Scientist: The target is UDP-N-acetylglucosamine transferase subunit ALG13 from Daphnia.

Target sequence: MSVTPKESGSKIVFVTVGTTQFDELITQVLHPNTLEILEDEGFCTMIVQIGRGVEPPIPISRRIQISCYHFKENISFDMEAASLIISHAGAGSCLEALSVAKPLIVVVNQKLMGNHQLELAEKLHSEGHVFMCYPETLKTTIVDFRSTKLHKFPRNNPLAFSAYLEKLMGFQK

Starting binder: SSELEREIREVKRELTEAERELDTIYEEFIESISSSDSSSDSESRSELSERLDQLVSKYFTLRRELRRLRELRRRQ

Predicted structure:
Amino acid sequence: MSVTPKESGSKIVFVTVGTTQFDELITQVLHPNTLEILEDEGFCTMIVQIGRGVEPPIPISRRIQISCYHFKENISFDMEAASLIISHAGAGSCLEALSVAKPLIVVVNQKLMGNHQLELAEKLHSEGHVFMCYPETLKTTIVDFRSTKLHKFPRNNPLAFSAYLEKLMGFQK
Amino acid sequence: SSELEREIREVKRELTEAERELDTIYEEFIESISSSDSSSDSESRSELSERLDQLVSKYFTLRRELRRLRELRRRQ
Repeated sequence: MSVTPKESGSKIVFVTVGTTQFDELITQVLHPNTLEILEDEGFCTMIVQIGRGVEPPIPISRRIQISCYHFKENISFDMEAASLIISHAGAGSCLEALSVAKPLIVVVNQKLMGNHQLELAEKLHSEGHVFMCYPETLKTTIVDFRSTKLHKFPRNNPLAFSAYLEKLMGFQK
Repeated sequence: SSELEREIREVKRELTEAERELDTIYEEFIESISSSDSSSDSESRSELSERLDQLVSKYFTLRRELRRLRELRRRQ
């Protein structure tokens, strides 16, 4: 078996929940089956930003090295370093990931009933800009990420952002 | 009814203001991402990100309310 530098691991996965608490997502990204999939894809580092969440037990003796923090002064470095971003459905987190042109899996928190962020995430997904899932389907979505190419998000849209949302969502003036 | 038309005008006013705020905060947020090196900018970025989430949520709430009011008007 030949070992290439790519397979021995330079890829980073960044997990973010912004300023929220989304412990169910954190549990799923740290699940042994999820970690195995990421390790097999050459991810050597997982950085987990948990916001207001509960500090999870960190698995040890893994091929992937895992670090965790609540808040950092500048999370954009973690996003820019990542080969994959897994994010809660906050508009700011999603738009930041898209602005740095990184593959994005948006994970919806079903416990936030009436959460309008779902509407935006659903539309970004239907336009092919993001993957979208729930915590319990994250593993399947990571597998799909391996084989599916996303459409680039238009960073230099000539419309004001509110006009872009109006057009994207089909709202009447 | 005159009450219904008043409600529609008020929601439209709130929507216009929300759109203005949204456009302003979005541009500040995108500029903060482009400026990669300032630590004071990273705190501002986190605040801008939360504000952006709040404004997007408010915008969608106002859009849903406006649709509801217009449907009520159409049925009169």

Colleague: Every structure and outcome here is a computed prediction, not a laboratory measurement.

Scientist: The first variant changes the binder's S to P at position 39, a loop residue resting against target E73. What happens?

Colleague: It scores level with the starting design, which remains the working design. Proline only grazes target E73 and N74, so this loop contact probably matters little.

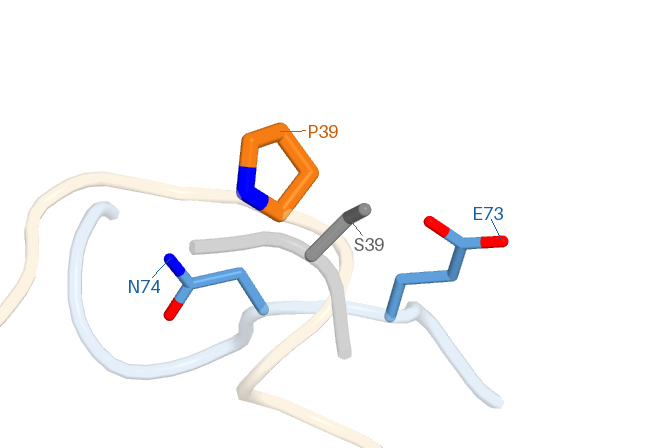
S to P at position 39 near target E73 and N74, with the old side chain gray, the new one orange and target residues blue. Throughout, dashed lines are the polar contacts of just the one model drawn; the text counts only contacts that most of the models share.

Scientist: Next come E to P at position 19, F to L at 29 and Y to H at 59. On the target, E19 touches S162 near the like-charged E166, F29 meets G92 and E96, and Y59 covers L165 and F171.

Colleague: Together they are predicted to diminish binding. H59 trades its hydrophobic partners for a hydrogen bond to target E166, and L29 keeps only E96. Proline may also strain the first helix, but the effects can't be separated.

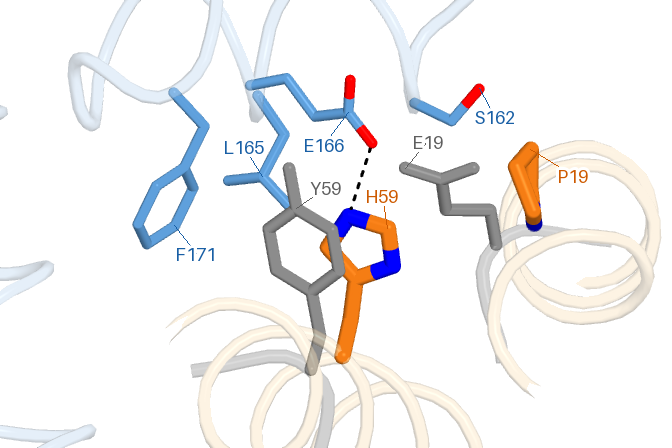
Y to H at position 59 and E to P at 19, with target S162, L165, E166 and F171.

Scientist: What about E to M at position 19, F to L at 29 and Y to I at 59, plus S to D at 57, where serine brushes target H116?

Colleague: That scores far below the working design. The binder shifts, L29 loses steady contact, and I59 retains only target F171. M19 reaches target E166 and F171, but binder R63 loses its salt bridge to E166. The altered fit may be responsible.

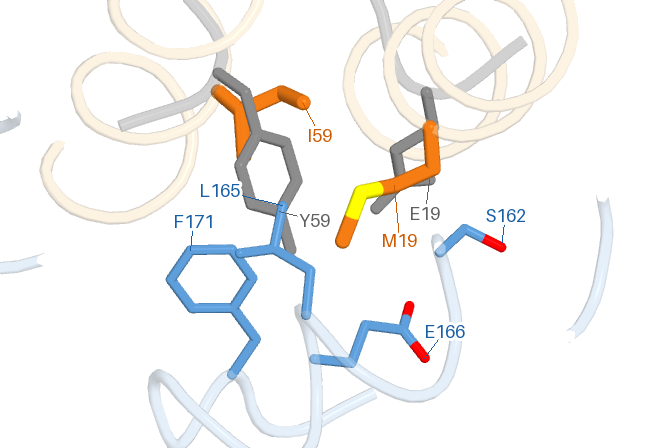
E to M at position 19 and Y to I at 59, with target S162, L165, E166 and F171.

Scientist: Take L to Q at position 22, S to H at 42, E to L at 50 and D to T at 53. L22 touches target F161, while the others hydrogen-bond to the target: S42 to E73's backbone, E50 to T19, and D53 to the backbone of A91 and G92.

Colleague: Predicted binding diminishes sharply, and the binder can't be placed reliably. Disturbing a hydrophobic contact and several polar anchors at once may be too much.

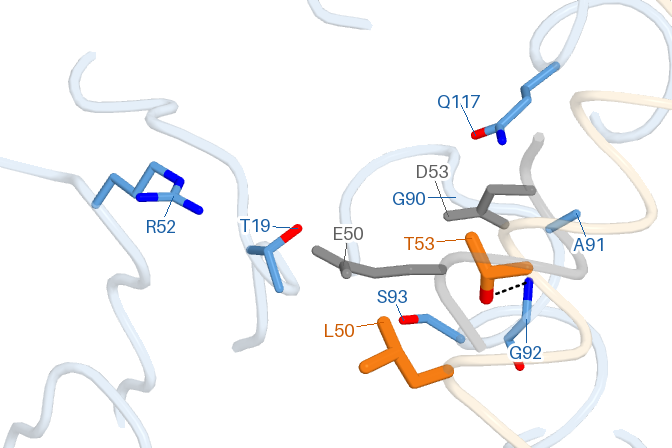
D to T at position 53 and E to L at 50, with target T19, R52, A91 and G92.

Scientist: And S to A at position 57, that serine skimming target H116?

Colleague: Predicted binding holds steady, so it isn't kept. Alanine suits a helix and settles against H116, but apparently adds little alone.

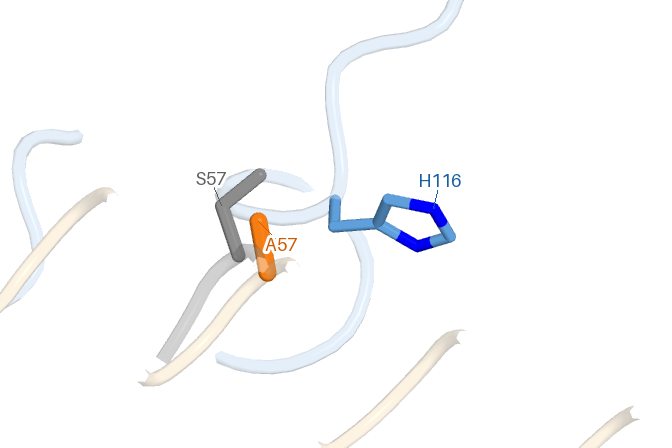
S to A at position 57 beside target H116.

Scientist: How about R to H at position 63? Arginine forms a salt bridge with target E166, touches F171 and hydrogen-bonds to Q172's backbone.

Colleague: The variant scores about the same and is set aside. Histidine keeps only target F171, while binder Y59 gains a hydrogen bond to the backbone of target S162. Arginine's polar links seem dispensable.

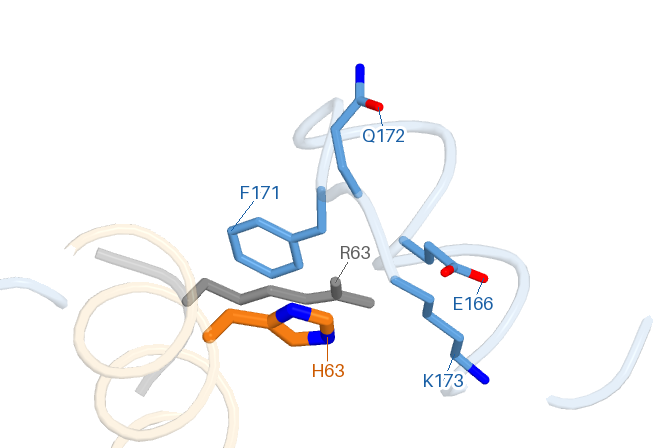
R to H at position 63, with target E166, F171 and Q172.

Scientist: Suppose those last two mutations join R to K at position 45, where arginine hydrogen-bonds to target N74 and S76.

Colleague: This is predicted to boost binding and becomes the working design. K45 keeps both bonds and adds a salt bridge to target E96, while binder E19 and L66 engage target K173. The new charge pairs plausibly help, though lysine is never tested alone.

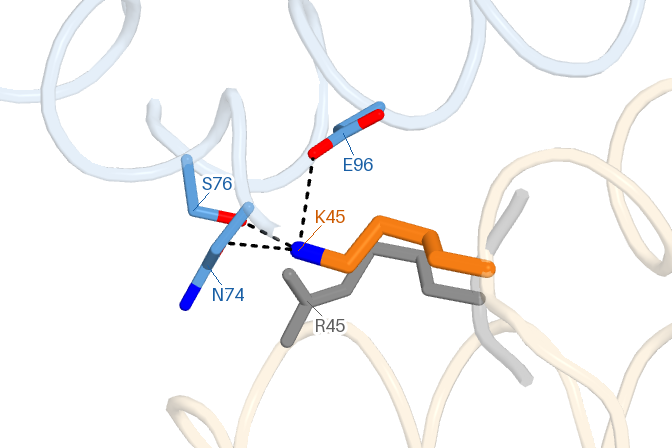
R to K at position 45, with target N74, S76 and E96.

Scientist: Now R to E at position 70, which hydrogen-bonds to the backbone of target Q172 and K173?

Colleague: It scores below the working design. Glutamate finds no lasting partner, and binder L66 loses target K173. The likely cause is that glutamate cannot donate hydrogen bonds to backbone oxygens as arginine does.

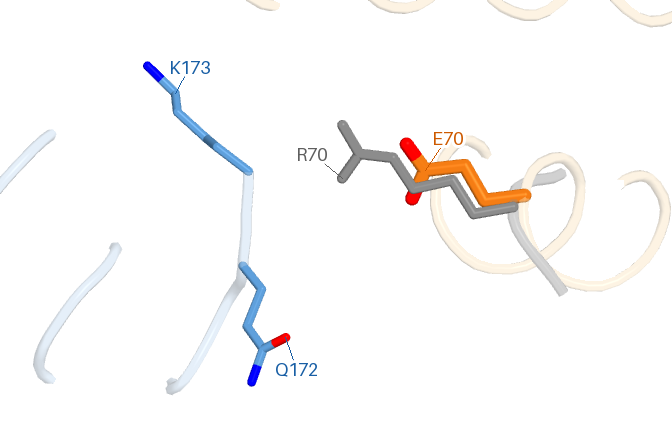
R to E at position 70, with target Q172 and K173.

Scientist: What of E to T at position 50? Glutamate here hydrogen-bonds to target T19 and pairs with target R52.

Colleague: Predicted binding is essentially unchanged, and E50 stays. Threonine merely grazes T19, suggesting those polar links contribute little, perhaps because water competes for them.

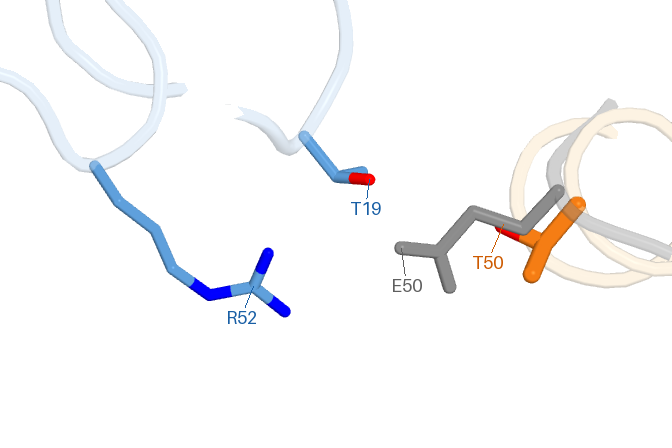
E to T at position 50, with target T19 and R52.

Scientist: Then L to H at position 52, which has only glancing contact with target G92, L95 and F161?

Colleague: The variant falls far below the working design, with no dependable binding arrangement. Such light contacts don't explain that. Perhaps a polar ring fits poorly beside this hydrophobic patch, or disturbs the packing between the binder's helices.

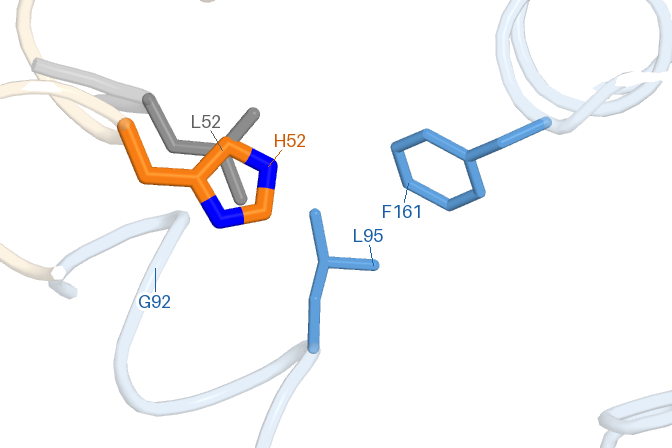
L to H at position 52, with target G92, L95 and F161.

Scientist: And V to I at position 56, where valine sits against target A91?

Colleague: That mutation is predicted to boost binding, and it is carried forward. Isoleucine now meets target F161. Its extra carbon probably fills the hydrophobic space better.

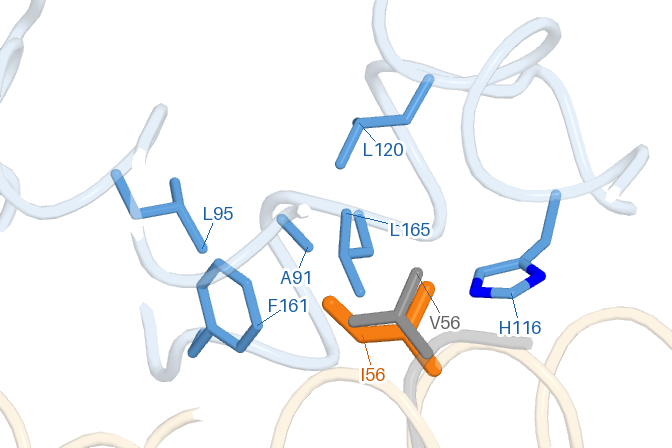
V to I at position 56, with target A91, L95, F161 and L165.

Scientist: What about S to G at position 49, just within reach of target G92 and S93?

Colleague: It scores on a par with the working design and isn't adopted. Glycine still skims G92, and binder L52 leans onto target L95. The serine side chain seems to offer little.

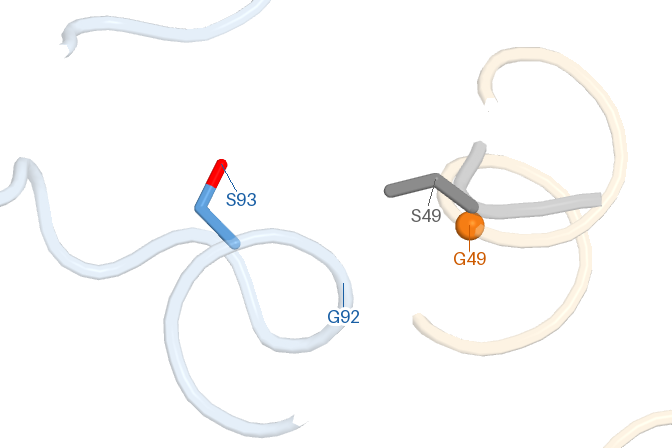
S to G at position 49, with target G92 and S93.

Scientist: Next is R to Y at position 64, where arginine has a salt bridge with target E119.

Colleague: Predicted binding hardly moves, so arginine stays for now. Tyrosine hydrogen-bonds to E119 and lies against target H116 and F171, but binder D53 loses its bonds to H116. Gains and losses may cancel.

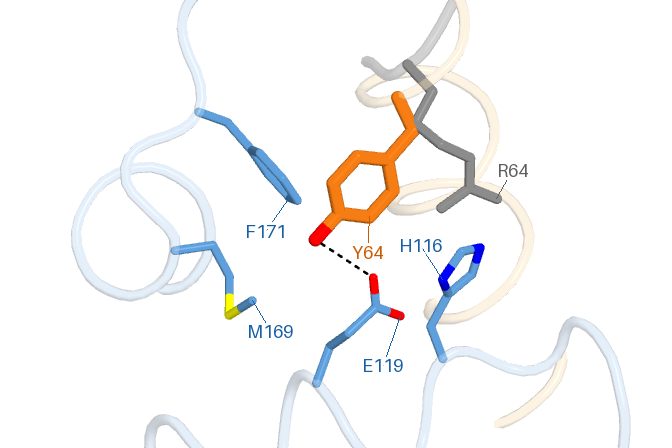
R to Y at position 64, with target H116, E119 and F171.

Scientist: Consider E to D at position 19, F to S at 60 and H to M at 63. On the target, E19 touches S162 and pairs with K173, F60 nestles among H116, E119, L120, M169 and F171, and H63 rests on F171.

Colleague: A steep drop in binding is predicted, and no convincing placement emerges. I suspect serine leaves the phenylalanine's pocket empty, although the other mutations may contribute.

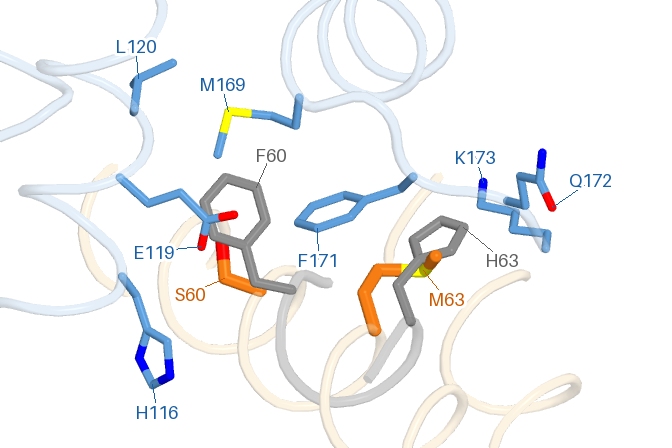
F to S at position 60 and H to M at 63, with target H116, L120, M169 and F171.

Scientist: What about E to R at position 19, S to R at 44, Y to L at 59 and R to Y at 64? E19 lies near target E166 and pairs with K173, and S44 has no regular target partner. Y59 contacts target S162, L165 and F171, and R64 pairs with target E119.

Colleague: This scores above the working design and replaces it, with all four mutations retained. R19 forms a salt bridge with target E166, though it now sits near the like-charged K173. L59 keeps target L165, Y64 meets target E119 and F171, and R44 stays clear of the interface. Binder H63 also hydrogen-bonds to E166. Better pairing around that acid may help, but no single mutation can take the credit.

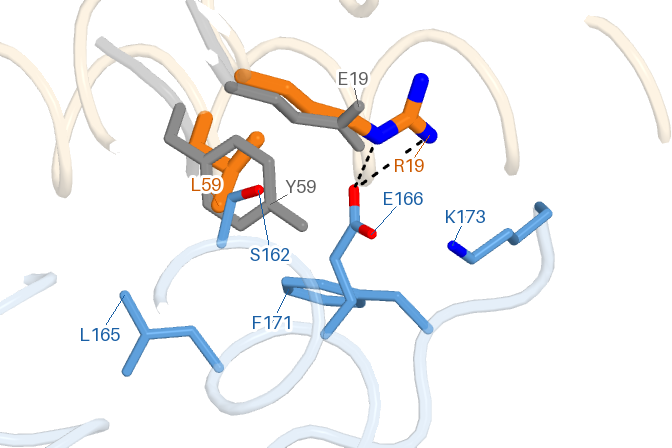
E to R at position 19 and Y to L at 59, with target S162, L165, E166 and K173.

Scientist: And S to P at position 39, E to R at 43 and S to N at 46? S39 grazes target E73, S46 grazes target T19, and E43 makes no stable target contact.

Colleague: They leave predicted binding much as it is, and none is kept. P39 and N46 sit more firmly against those same partners, while R43 finds none. These peripheral contacts appear to count for little.

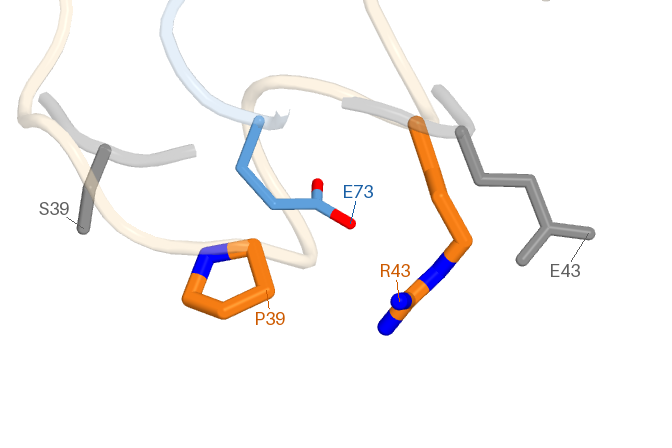
S to P at position 39 and E to R at 43 near target E73, with the old binder overlaid on the new pose.

Scientist: How about R to Y at position 19, L to F at 22 and F to V at 60? On the target, R19 pairs with E166, L22 touches F161 and S162, and F60 meets H116, M169 and F171.

Colleague: The combination is predicted to diminish binding severely. F22 adds target L165, but Y19 cannot form the salt bridge and V60 loses target M169. Binder D53 and I56 also lose target H116. An underfilled pocket at position 60 is plausible, though that mutation isn't isolated.

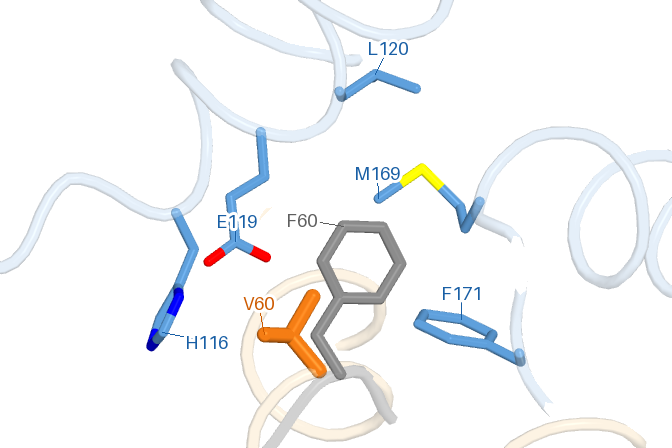
F to V at position 60, with target H116, M169 and F171.

Scientist: Which design is best overall?

Colleague: The working design, which scores far above the start and has a confidently predicted interface. It carries R19, R44, K45, I56, A57, L59, H63 and Y64.

Final binder: SSELEREIREVKRELTEARRELDTIYEEFIESISSSDSSSDSERKSELSERLDQLIAKLFTLHYELRRLRELRRRQ

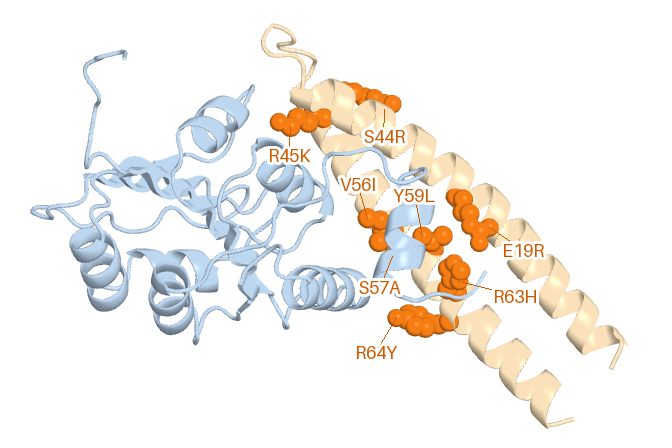
The final complex, with the target pale blue, the binder pale orange and the mutated side chains as orange spheres.

Scientist: So what does this target want from a binder?

Colleague: The predictions favor hydrophobic cover for target L95, F161, L165, M169 and F171, supplied by binder L22, Y26, I56, L59 and F60. Isoleucine over valine at 56 is the one gain traced to a single mutation.

Around that core, they favor a hydrogen-bond donor such as arginine at 70 for the target's tail. Positive side chains at 19 and 45, facing target E166 and E96, and H63 and Y64 beside target F171 are supported only in combination. Binder D23 bonds to target F161 and S162, and D53 to target A91 and H116, though neither is varied alone. Positions 39, 49 and 50 tolerate the substitutions tried.

The predictions argue against histidine at 52 and glutamate at 70 and, less directly, against shrinking F60 or stripping several anchors at once.